Antibody variants against a Fis family transcriptional regulator

The target is a Fis family transcriptional regulator from Alteromonadales, or possibly one domain of it: MTKTQKQRDKQIRAALTKACESIKDSVAGFSYLTHTVDLNNEANTLKVNCYFEDTIVLNNADSEIEHLKSIILSQLASIKLPIKPSHIVFFAN

The starting binder is an antibody Fv: VH: QVQLQESGPGLVKPSETLSLTCTVSGFTRGYKADHWVRQAPGKGLEWLGVIYGTEYAVYNTPFTSRLTISVDTSKNQFSLKLSSVTAADTAVYYCAREVDDALLHWGQGTLVTVSS VL: EIVLTQSPDFQSVTPKEKVTITCRASQSVITSLHWYQQKPDQSPKLLIKHASTLESGIPSRFSGSGSGTDFTLTINSLEAEDAATYYCQQSYGVLLTFGQGTKLEIK

Computed backbone of the complex, before any changes:
Amino acid sequence: MTKTQKQRDKQIRAALTKACESIKDSVAGFSYLTHTVDLNNEANTLKVNCYFEDTIVLNNADSEIEHLKSIILSQLASIKLPIKPSHIVFFAN
Amino acid sequence: QVQLQESGPGLVKPSETLSLTCTVSGFTRGYKADHWVRQAPGKGLEWLGVIYGTEYAVYNTPFTSRLTISVDTSKNQFSLKLSSVTAADTAVYYCAREVDDALLHWGQGTLVTVSS
Amino acid sequence: EIVLTQSPDFQSVTPKEKVTITCRASQSVITSLHWYQQKPDQSPKLLIKHASTLESGIPSRFSGSGSGTDFTLTINSLEAEDAATYYCQQSYGVLLTFGQGTKLEIK
């Protein structure tokens, strides 16, 4: 990675860390998130994987999913990284 | 069934703001995604932008300084405002709702002419 | 920007013939490529989504194939009502784009 890419990668990780902290404060049963990205094509390749504690909690979280997406989308927008909401995907552990 | 219908003035003067509203009836599942697409006479389709939910808008690069897409949830409407129009903005304007990543539901289109 | 280039721009065809239209993307869109039909003075109509999935209510003579950068729309045994302009559109990118269109006419 170039110096500019390393700084951008850090910026993305910081935005998603802040989103994760906010989600844990407001979304019951949320566990953690992970991401993948190609820094040469950020907006089109950034994928955020969100994990709930189990399938029952995830199935009951329909109203929370849109709120969770909005938290993540807002943090990424603050670093000029708009993504499609479909790049935010949900799983149960 | 989902139906979309564009409404607004068919004639706009140069340098003014083009303003259109799309009224949506019916329901689709998933995160709401509503688009504006235009077609200049005799030309192809040009994507203008999308609004996801009520506040998350993404605009095509040429329009980022002139285009605003917004939602009025109380009226089941979303709107387009395109400022500083010229004759190059004369087109049929379509609203469309995305389902399963594709533009499934389209309005009938409305011709907007930019002329003195 | 992901540019979609269709070929041909125009084709005059005889009923019952097989028609093939291609769409090439400037970068991989995986299978996030959709096909639309537009008849004169009408709105576009979704035919094929995700490269190869036929939309409900679309005649089975329409099919799509491809992935990555090269995509094909096929009309097996062309009908007179298939005279229209056809567009591909990618949804892989956050900014959507359309191909320039392919106009089909009936001889």
């Amino acid at each position: 990675m170039t110096k500019t890419q390393k700084q951008r990668d850090k910026q993305i990780r910081a935005a998603l860390t802040k989103a994760c902290e906010s989600i844990k404060d407001s979304v019951a049963g949320f566990s953690y998130l992970t991401h993948t990205v190609d820094l040469n094509n950020e907006a089109n390749t950034l994928k955020v994987n969100c994990y709930f504690e189990d399938t029952i909690v995830l199935n009951n979280a329909d109203s929370e999913i849109e709120h969770l997406k909005s938290i993540i989308l807002s943090q990424l927008a603050s670093i000029k990284l708009p993504i499609k909401p479909s790049h935010i995907v949900f799983f149960a552990n | 069934q989902v139906q979309l219908q564009e409404s607004g003035p068919g004639l706009v003067k140069p340098s003014e703001t083009l303003s259109l509203t799309c009224t949506v009836s019916g329901f689709t599942r998933g995160y709401k995604a509503d688009h504006w697409v235009r077609q200049a006479p005799g030309k192809g389709l040009e994507w203008l932008g999308v609004i996801y939910g009520t506040e998350y808008a993404v605009y095509n690069t040429p329009f980022t300084s002139r285009l605003t897409i917004s939602v009025d949830t109380s009226k089941n409407q979303f709107s387009l405002k395109l400022s500083s129009v010229t004759a190059a903005d004369t087109a049929v304007y379509y609203c469309a709702r995305e389902v399963d990543d594709a533009l499934l539901h389209w309005g009938q289109g409305t011709l907007v002419t930019v002329s003195s | 920007e992901i540019v979609l280039t269709q070929s041909p721009d125009f084709q005059s065809v005889t009923p019952k013939e097989k028609v093939t239209i291609t769409c090439r993307a400037s970068q991989s869109v995986i299978t996030s490529l959709h096909w639309y039909q537009q008849k004169p003075d009408q709105s576009p109509k979704l035919l094929i989504k995700h490269a190869s999935t036929l939309e409900s209510g679309i005649p089975s003579r329409f099919s799509g194939s491809g992935s990555g950068t090269d995509f094909t729309l096929t009309i097996n045994s062309l009908e007179a009502e298939d005279a229209a302009t056809y567009y591909c559109q990618q949804s892989y990118g956050v900014l959507l784009t359309f191909g320039q269109g392919t106009k089909l006419e009936i001889k």

Binder residues are marked HC (heavy chain) or LC (light chain) and numbered sequentially along each chain; unmarked residues belong to the target. All structures and binding outcomes here come from calculation, and none has been measured.

The site spans helices and adjoining loops. At the start, HC Y31 lies against E66, K69 and P85, HC Y52 against P85, and HC Y56 against L73, P82, I83 and P85. HC D101 forms a salt bridge with K84, while the third LC binding loop meets N44, I83 and K84.

1. What happens with LC S91G, which removes the side chain of a serine whose backbone hydrogen-bonds to K84? The mutation is predicted to be neutral, so the start remains the working design. Glycine makes the same bond, which probably explains why the side chain is not missed.

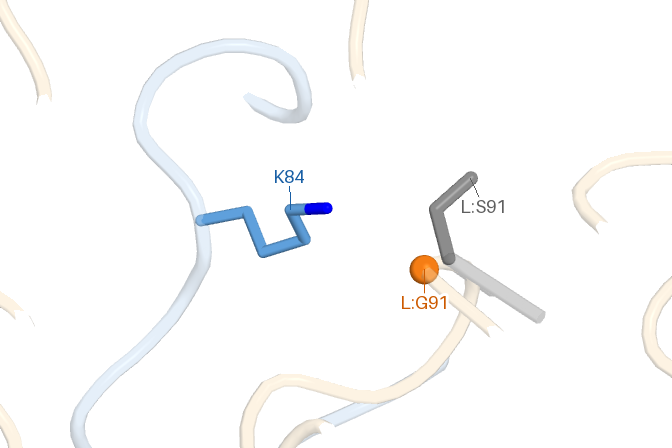
LC S91G beside K84, with the old side chain gray, the new one orange and target residues blue, as in all close-ups. Here and below, any dashes link polar atoms that lie close in one sampled model; a bond that most other predictions lack is treated as absent in the text.

2. LC G93 only grazes N44 and K84, so does adding a methyl group through LC G93A matter? The mutant ranks higher and becomes the working design. Alanine makes no more contact than glycine, but neighboring LC Y92 gains a hydrogen bond to N41. A less flexible backbone may help position that tyrosine.

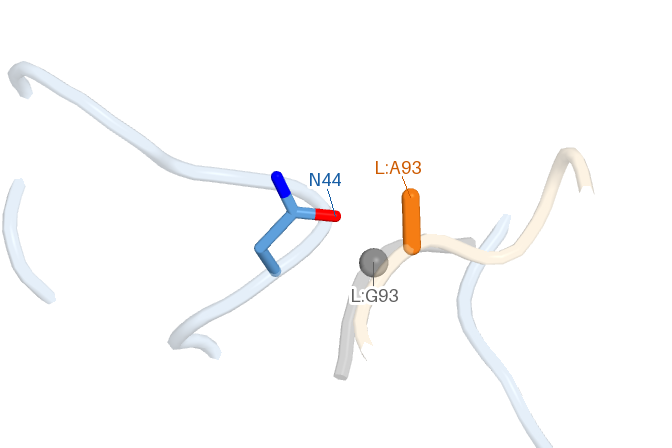
LC G93A beside N44.

3. And if LC A93H puts a ring in place of that alanine, with its faint contact to N44 and K84? The result is a predicted gain, and histidine is carried forward. It rests against N44, and LC V94 now reaches P82. The flat, polar ring plausibly suits the asparagine's amide.

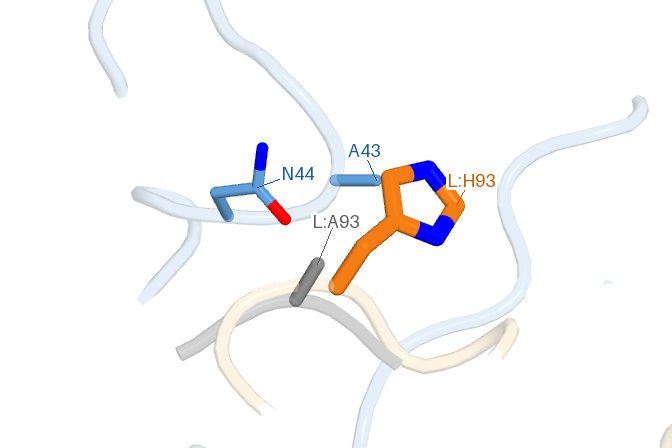
LC A93H with A43 and N44.

4. What comes of combining HC A33V, HC Y56V, LC S91G and LC H93A? Beforehand, HC A33 has no steady contact, HC Y56 touches L73 and P85 and hydrogen-bonds to the I83 backbone, LC S91 bonds to K84, and LC H93 meets N44. This mutant outperforms the working design in silico and replaces it. HC V33 reaches P85, HC V56 settles against L73 and A77, LC G91 keeps its backbone bond, and LC A93 only skims the target. Elsewhere, HC R29 gains a salt bridge with D62, and HC Y31 gains packing and a hydrogen bond with S70. HC D101 loses its salt bridge to K84, and LC V94 leaves P82 and K84. Since LC S91G alone is neutral and LC H93A undoes a gain, the valines' fit to nonpolar surface is the likeliest explanation, though neither is tested separately.

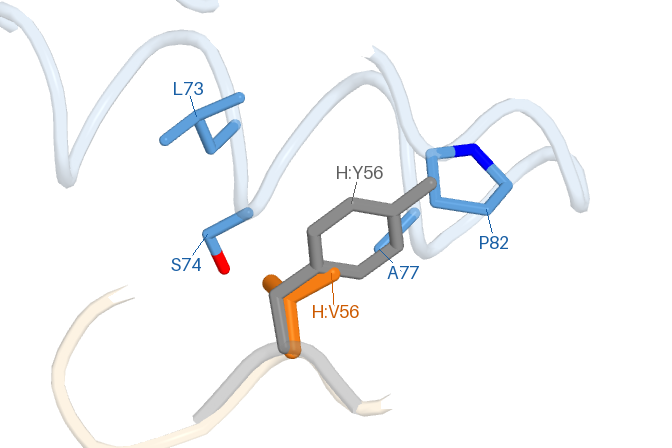
HC Y56V with L73, S74, A77 and P82, the old binder laid onto the new pose.

5. How does the interface take HC Y52D, HC V58N, LC G91Y and LC Y92D? HC Y52 now covers I83, K84 and P85, HC V58 touches P82, LC G91 bonds to K84, and LC Y92 engages N41 and N44. The predicted loss is large, and the mutant is dropped. No reliable binding arrangement emerges. Trading aromatic rings for short, charged groups could remove needed packing, but the blame cannot be assigned to one mutation.

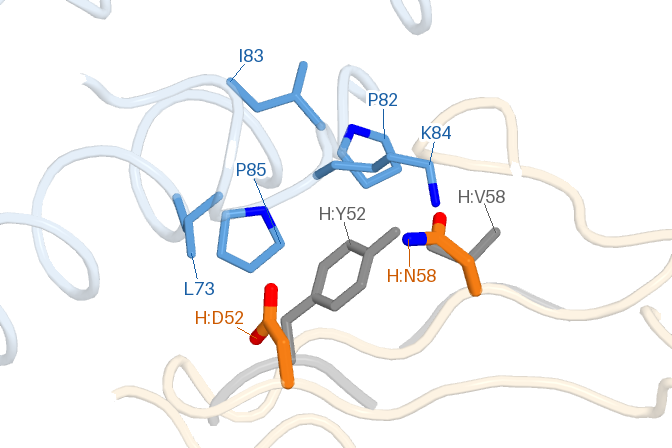
HC Y52D and HC V58N with L73, P82, I83, K84 and P85, the mutant laid onto the earlier design's pose.

6. With LC A93 again just brushing N44 and K84, what does LC A93R do? It is strongly disfavored by the calculation, and alanine stays. The complex is too uncertain for contacts to explain why. Histidine is favored here in an earlier background, so arginine's length or positive charge near K84 seems a likelier problem than simply being larger than alanine.

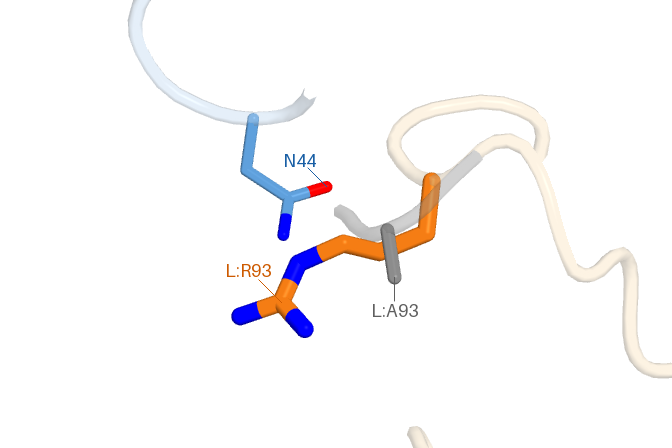
LC A93R beside N44.

7. HC Y31 lies across E66, K69, S70, L73 and P85 and hydrogen-bonds to S70, so what follows when HC Y31F removes its hydroxyl? The mutant ranks about level, and tyrosine is retained. Phenylalanine keeps all these partners except S70, while HC Y52 loses I83 and K84, and LC V94 loses a backbone bond to N44. The ring appears to supply most of what this position contributes.

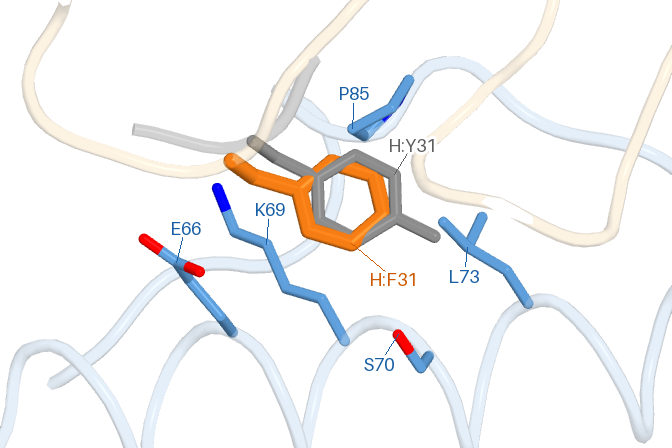
HC Y31F with E66, K69, S70, L73 and P85.

8. What if HC Y31F comes with HC V33S, HC V58Y and LC V94I? HC Y31 covers the patch just described, HC V33 touches P85, HC V58 touches P82, and LC V94 meets A43 while its backbone bonds to N44. The combination underperforms in silico and is set aside. HC F31 keeps the packing and HC Y58 still meets P82, but HC S33 hardly reaches P85, and LC I94 shifts to P82, I83 and K84. HC Y52 also loses I83, and HC V56 loses A77. As HC Y31F alone is neutral, suspicion falls on the valine replacements as a group.

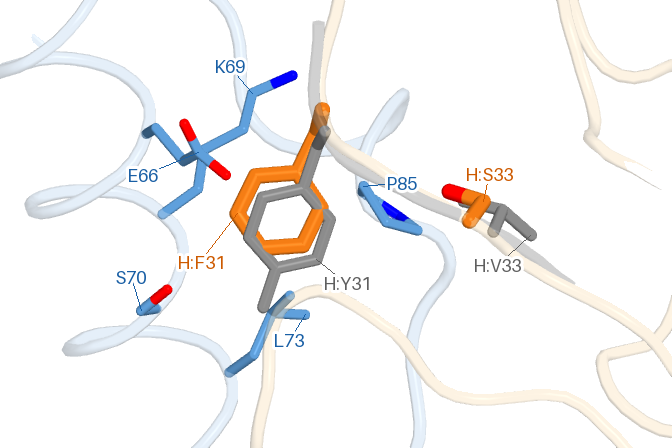
HC Y31F and HC V33S with E66, K69, S70, L73 and P85.

9. HC D101 now hydrogen-bonds to S86; does removing its charge through HC D101N make a difference? The calculation finds essentially none, and the working design keeps aspartate. Asparagine gives up the bond and only brushes K84, suggesting that neither the charge nor the bond contributes much in this arrangement.

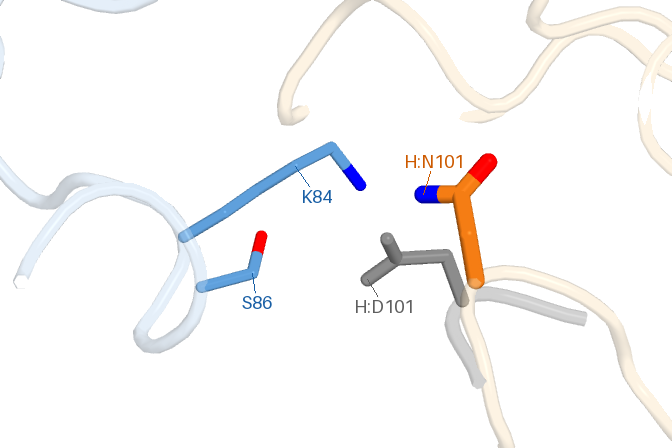
HC D101N with K84 and S86.

10. Where HC V58 rests on P82, what is the effect of the extra carbon in HC V58I? The mutation is predicted to be deleterious, so valine remains. Isoleucine still touches P82, while HC Y31 loses its hydrogen bond to S70. That bond is dispensable in mutant 7, so the contacts leave the result unexplained. Extra bulk may nudge the binder out of place, which would also fit the tyrosine in mutant 8.

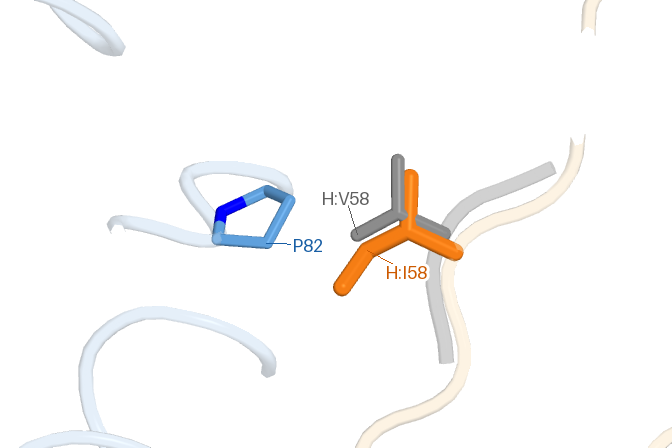
HC V58I beside P82.

11. How do HC G30L, HC Y31R, HC Y52L and LC Y92G fare together? HC G30 grazes E66, HC Y31 spans the helix face around S70 along with P85, HC Y52 covers I83 through P85, and LC Y92 meets N41 and N44. The mutant ranks far lower and is discarded. It cannot be placed on the target with confidence. Losing the aromatic rings is a plausible cause, although replacing the glycine could matter too.

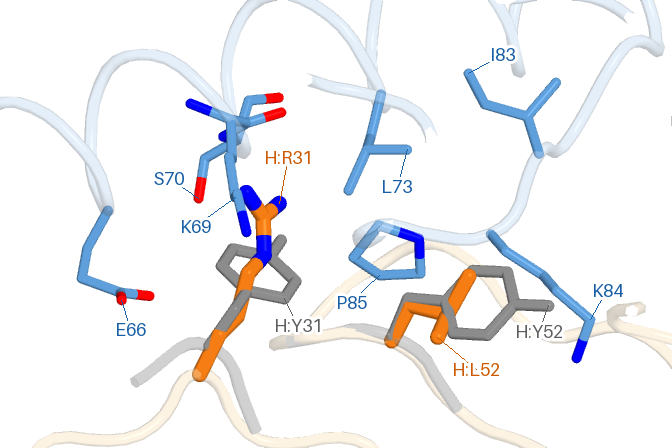
HC Y31R and HC Y52L with E66, K69, S70, L73, I83, K84 and P85, the mutant laid onto the earlier design's pose.

12. What about HC Y52F, HC V56I, LC V94M and LC L95R? HC Y52 sits over I83 through P85, HC V56 against L73 and A77, and LC V94 by A43 and N44, while LC L95 has no lasting contact. A large predicted loss leaves the working design unchanged. There is no dependable complex to inspect. Longer side chains might crowd the interface, or arginine might disturb its own loop, but these effects cannot be separated from loss of the tyrosine hydroxyl.

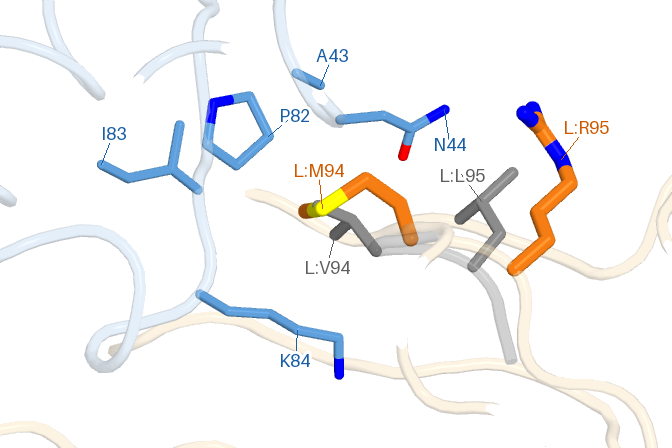
LC V94M and LC L95R with A43, N44, P82, I83 and K84.

13. What does HC Y52A do alone, taking away the ring that covers I83, K84 and P85? It underperforms by a wide margin in silico, and tyrosine stays. The calculation no longer settles on a binding position. A broad ring against the proline and its neighbors seems important, consistent with the losses in mutants carrying aspartate or leucine here. Whether phenylalanine would suffice remains open, since mutant 12 changes other positions too.

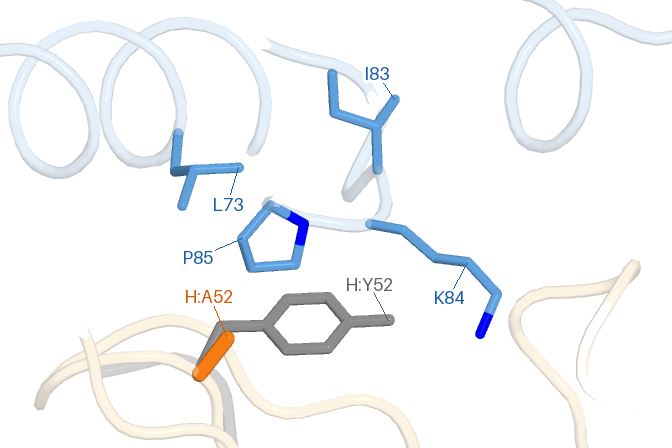
HC Y52A with L73, I83, K84 and P85, the mutant laid onto the earlier design's pose.

14. How does the site respond to the larger side chains of HC G30K, HC Y31W, HC V33F and HC D101E? The original residues respectively skim E66, cover the patch around S70, touch P85 and bond to S86. The set is heavily disfavored by the calculation and is not kept. No trustworthy arrangement is found. Crowding near P85 is one possible reason, and loss of the glycine is another.

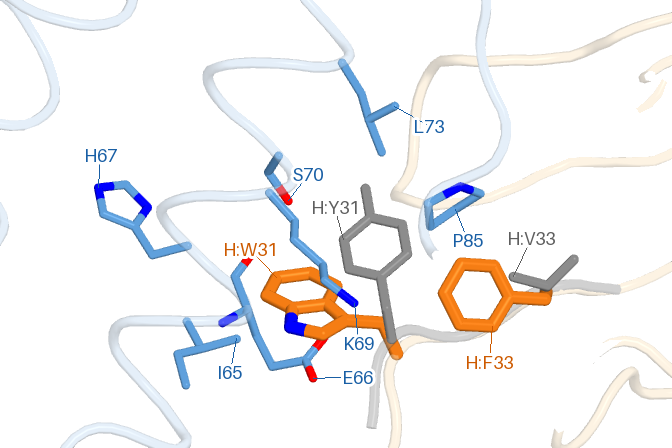
HC Y31W and HC V33F with I65, E66, H67, K69, S70, L73 and P85, the mutant laid onto the earlier design's pose.

15. HC G30 makes only glancing contact with E66, so what does HC G30A do on its own? It ranks far lower, and glycine is retained. Alanine has no steady contact, HC Y31 stops packing against S70, and LC V94 loses its backbone bond to N44. The neutral mutant 7 shares those last losses, so they hardly explain the drop. The loop may need a backbone shape that glycine adopts most easily, which would also fit mutants 11 and 14.

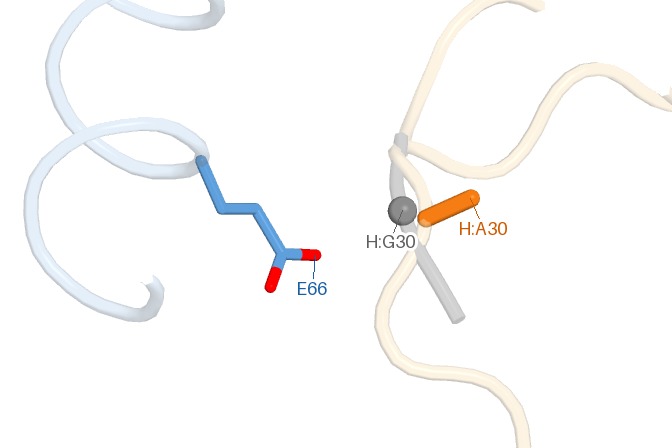
HC G30A beside E66.

The best design overall is mutant 4, which differs from the start by HC A33V, HC Y56V, LC S91G and LC G93A. It ranks far higher than the start, and its interface is predicted with confidence.

Its sequence is: VH: QVQLQESGPGLVKPSETLSLTCTVSGFTRGYKVDHWVRQAPGKGLEWLGVIYGTEVAVYNTPFTSRLTISVDTSKNQFSLKLSSVTAADTAVYYCAREVDDALLHWGQGTLVTVSS VL: EIVLTQSPDFQSVTPKEKVTITCRASQSVITSLHWYQQKPDQSPKLLIKHASTLESGIPSRFSGSGSGTDFTLTINSLEAEDAATYYCQQGYAVLLTFGQGTKLEIK

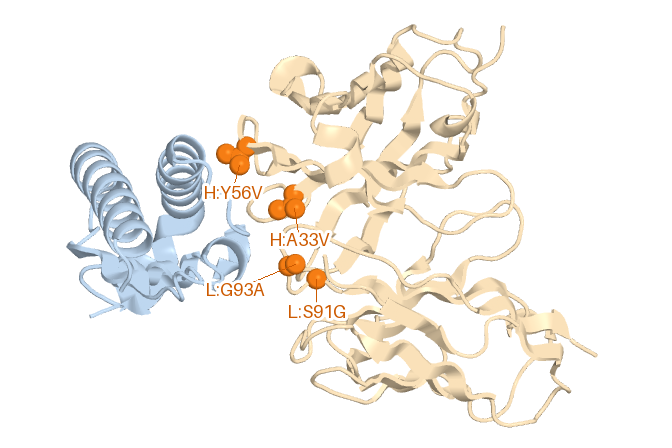
The whole final complex, with the target pale blue, the binder pale orange and the side chains that differ from the start as orange spheres.

What, then, does this target want from a binder? The predictions favor aromatic rings around P85: tyrosine at HC 52, and tyrosine or phenylalanine at HC 31, lying along the helix from E66 to L73. Compact nonpolar side chains complete the best modelled interface, with valines at HC 33, 56 and 58 meeting P85, L73 with A77, and P82. HC R29 pairs with D62, while LC Y92 and LC V94 engage N41, A43 and N44, though none of these is tested alone.

The calculations also favor glycine at HC 30, and histidine or alanine over glycine at LC 93. They are indifferent to serine versus glycine at LC 91 and aspartate versus asparagine at HC 101. They argue against adding a side chain at HC 30, removing the ring at HC 52, enlarging HC 58, or placing arginine at LC 93.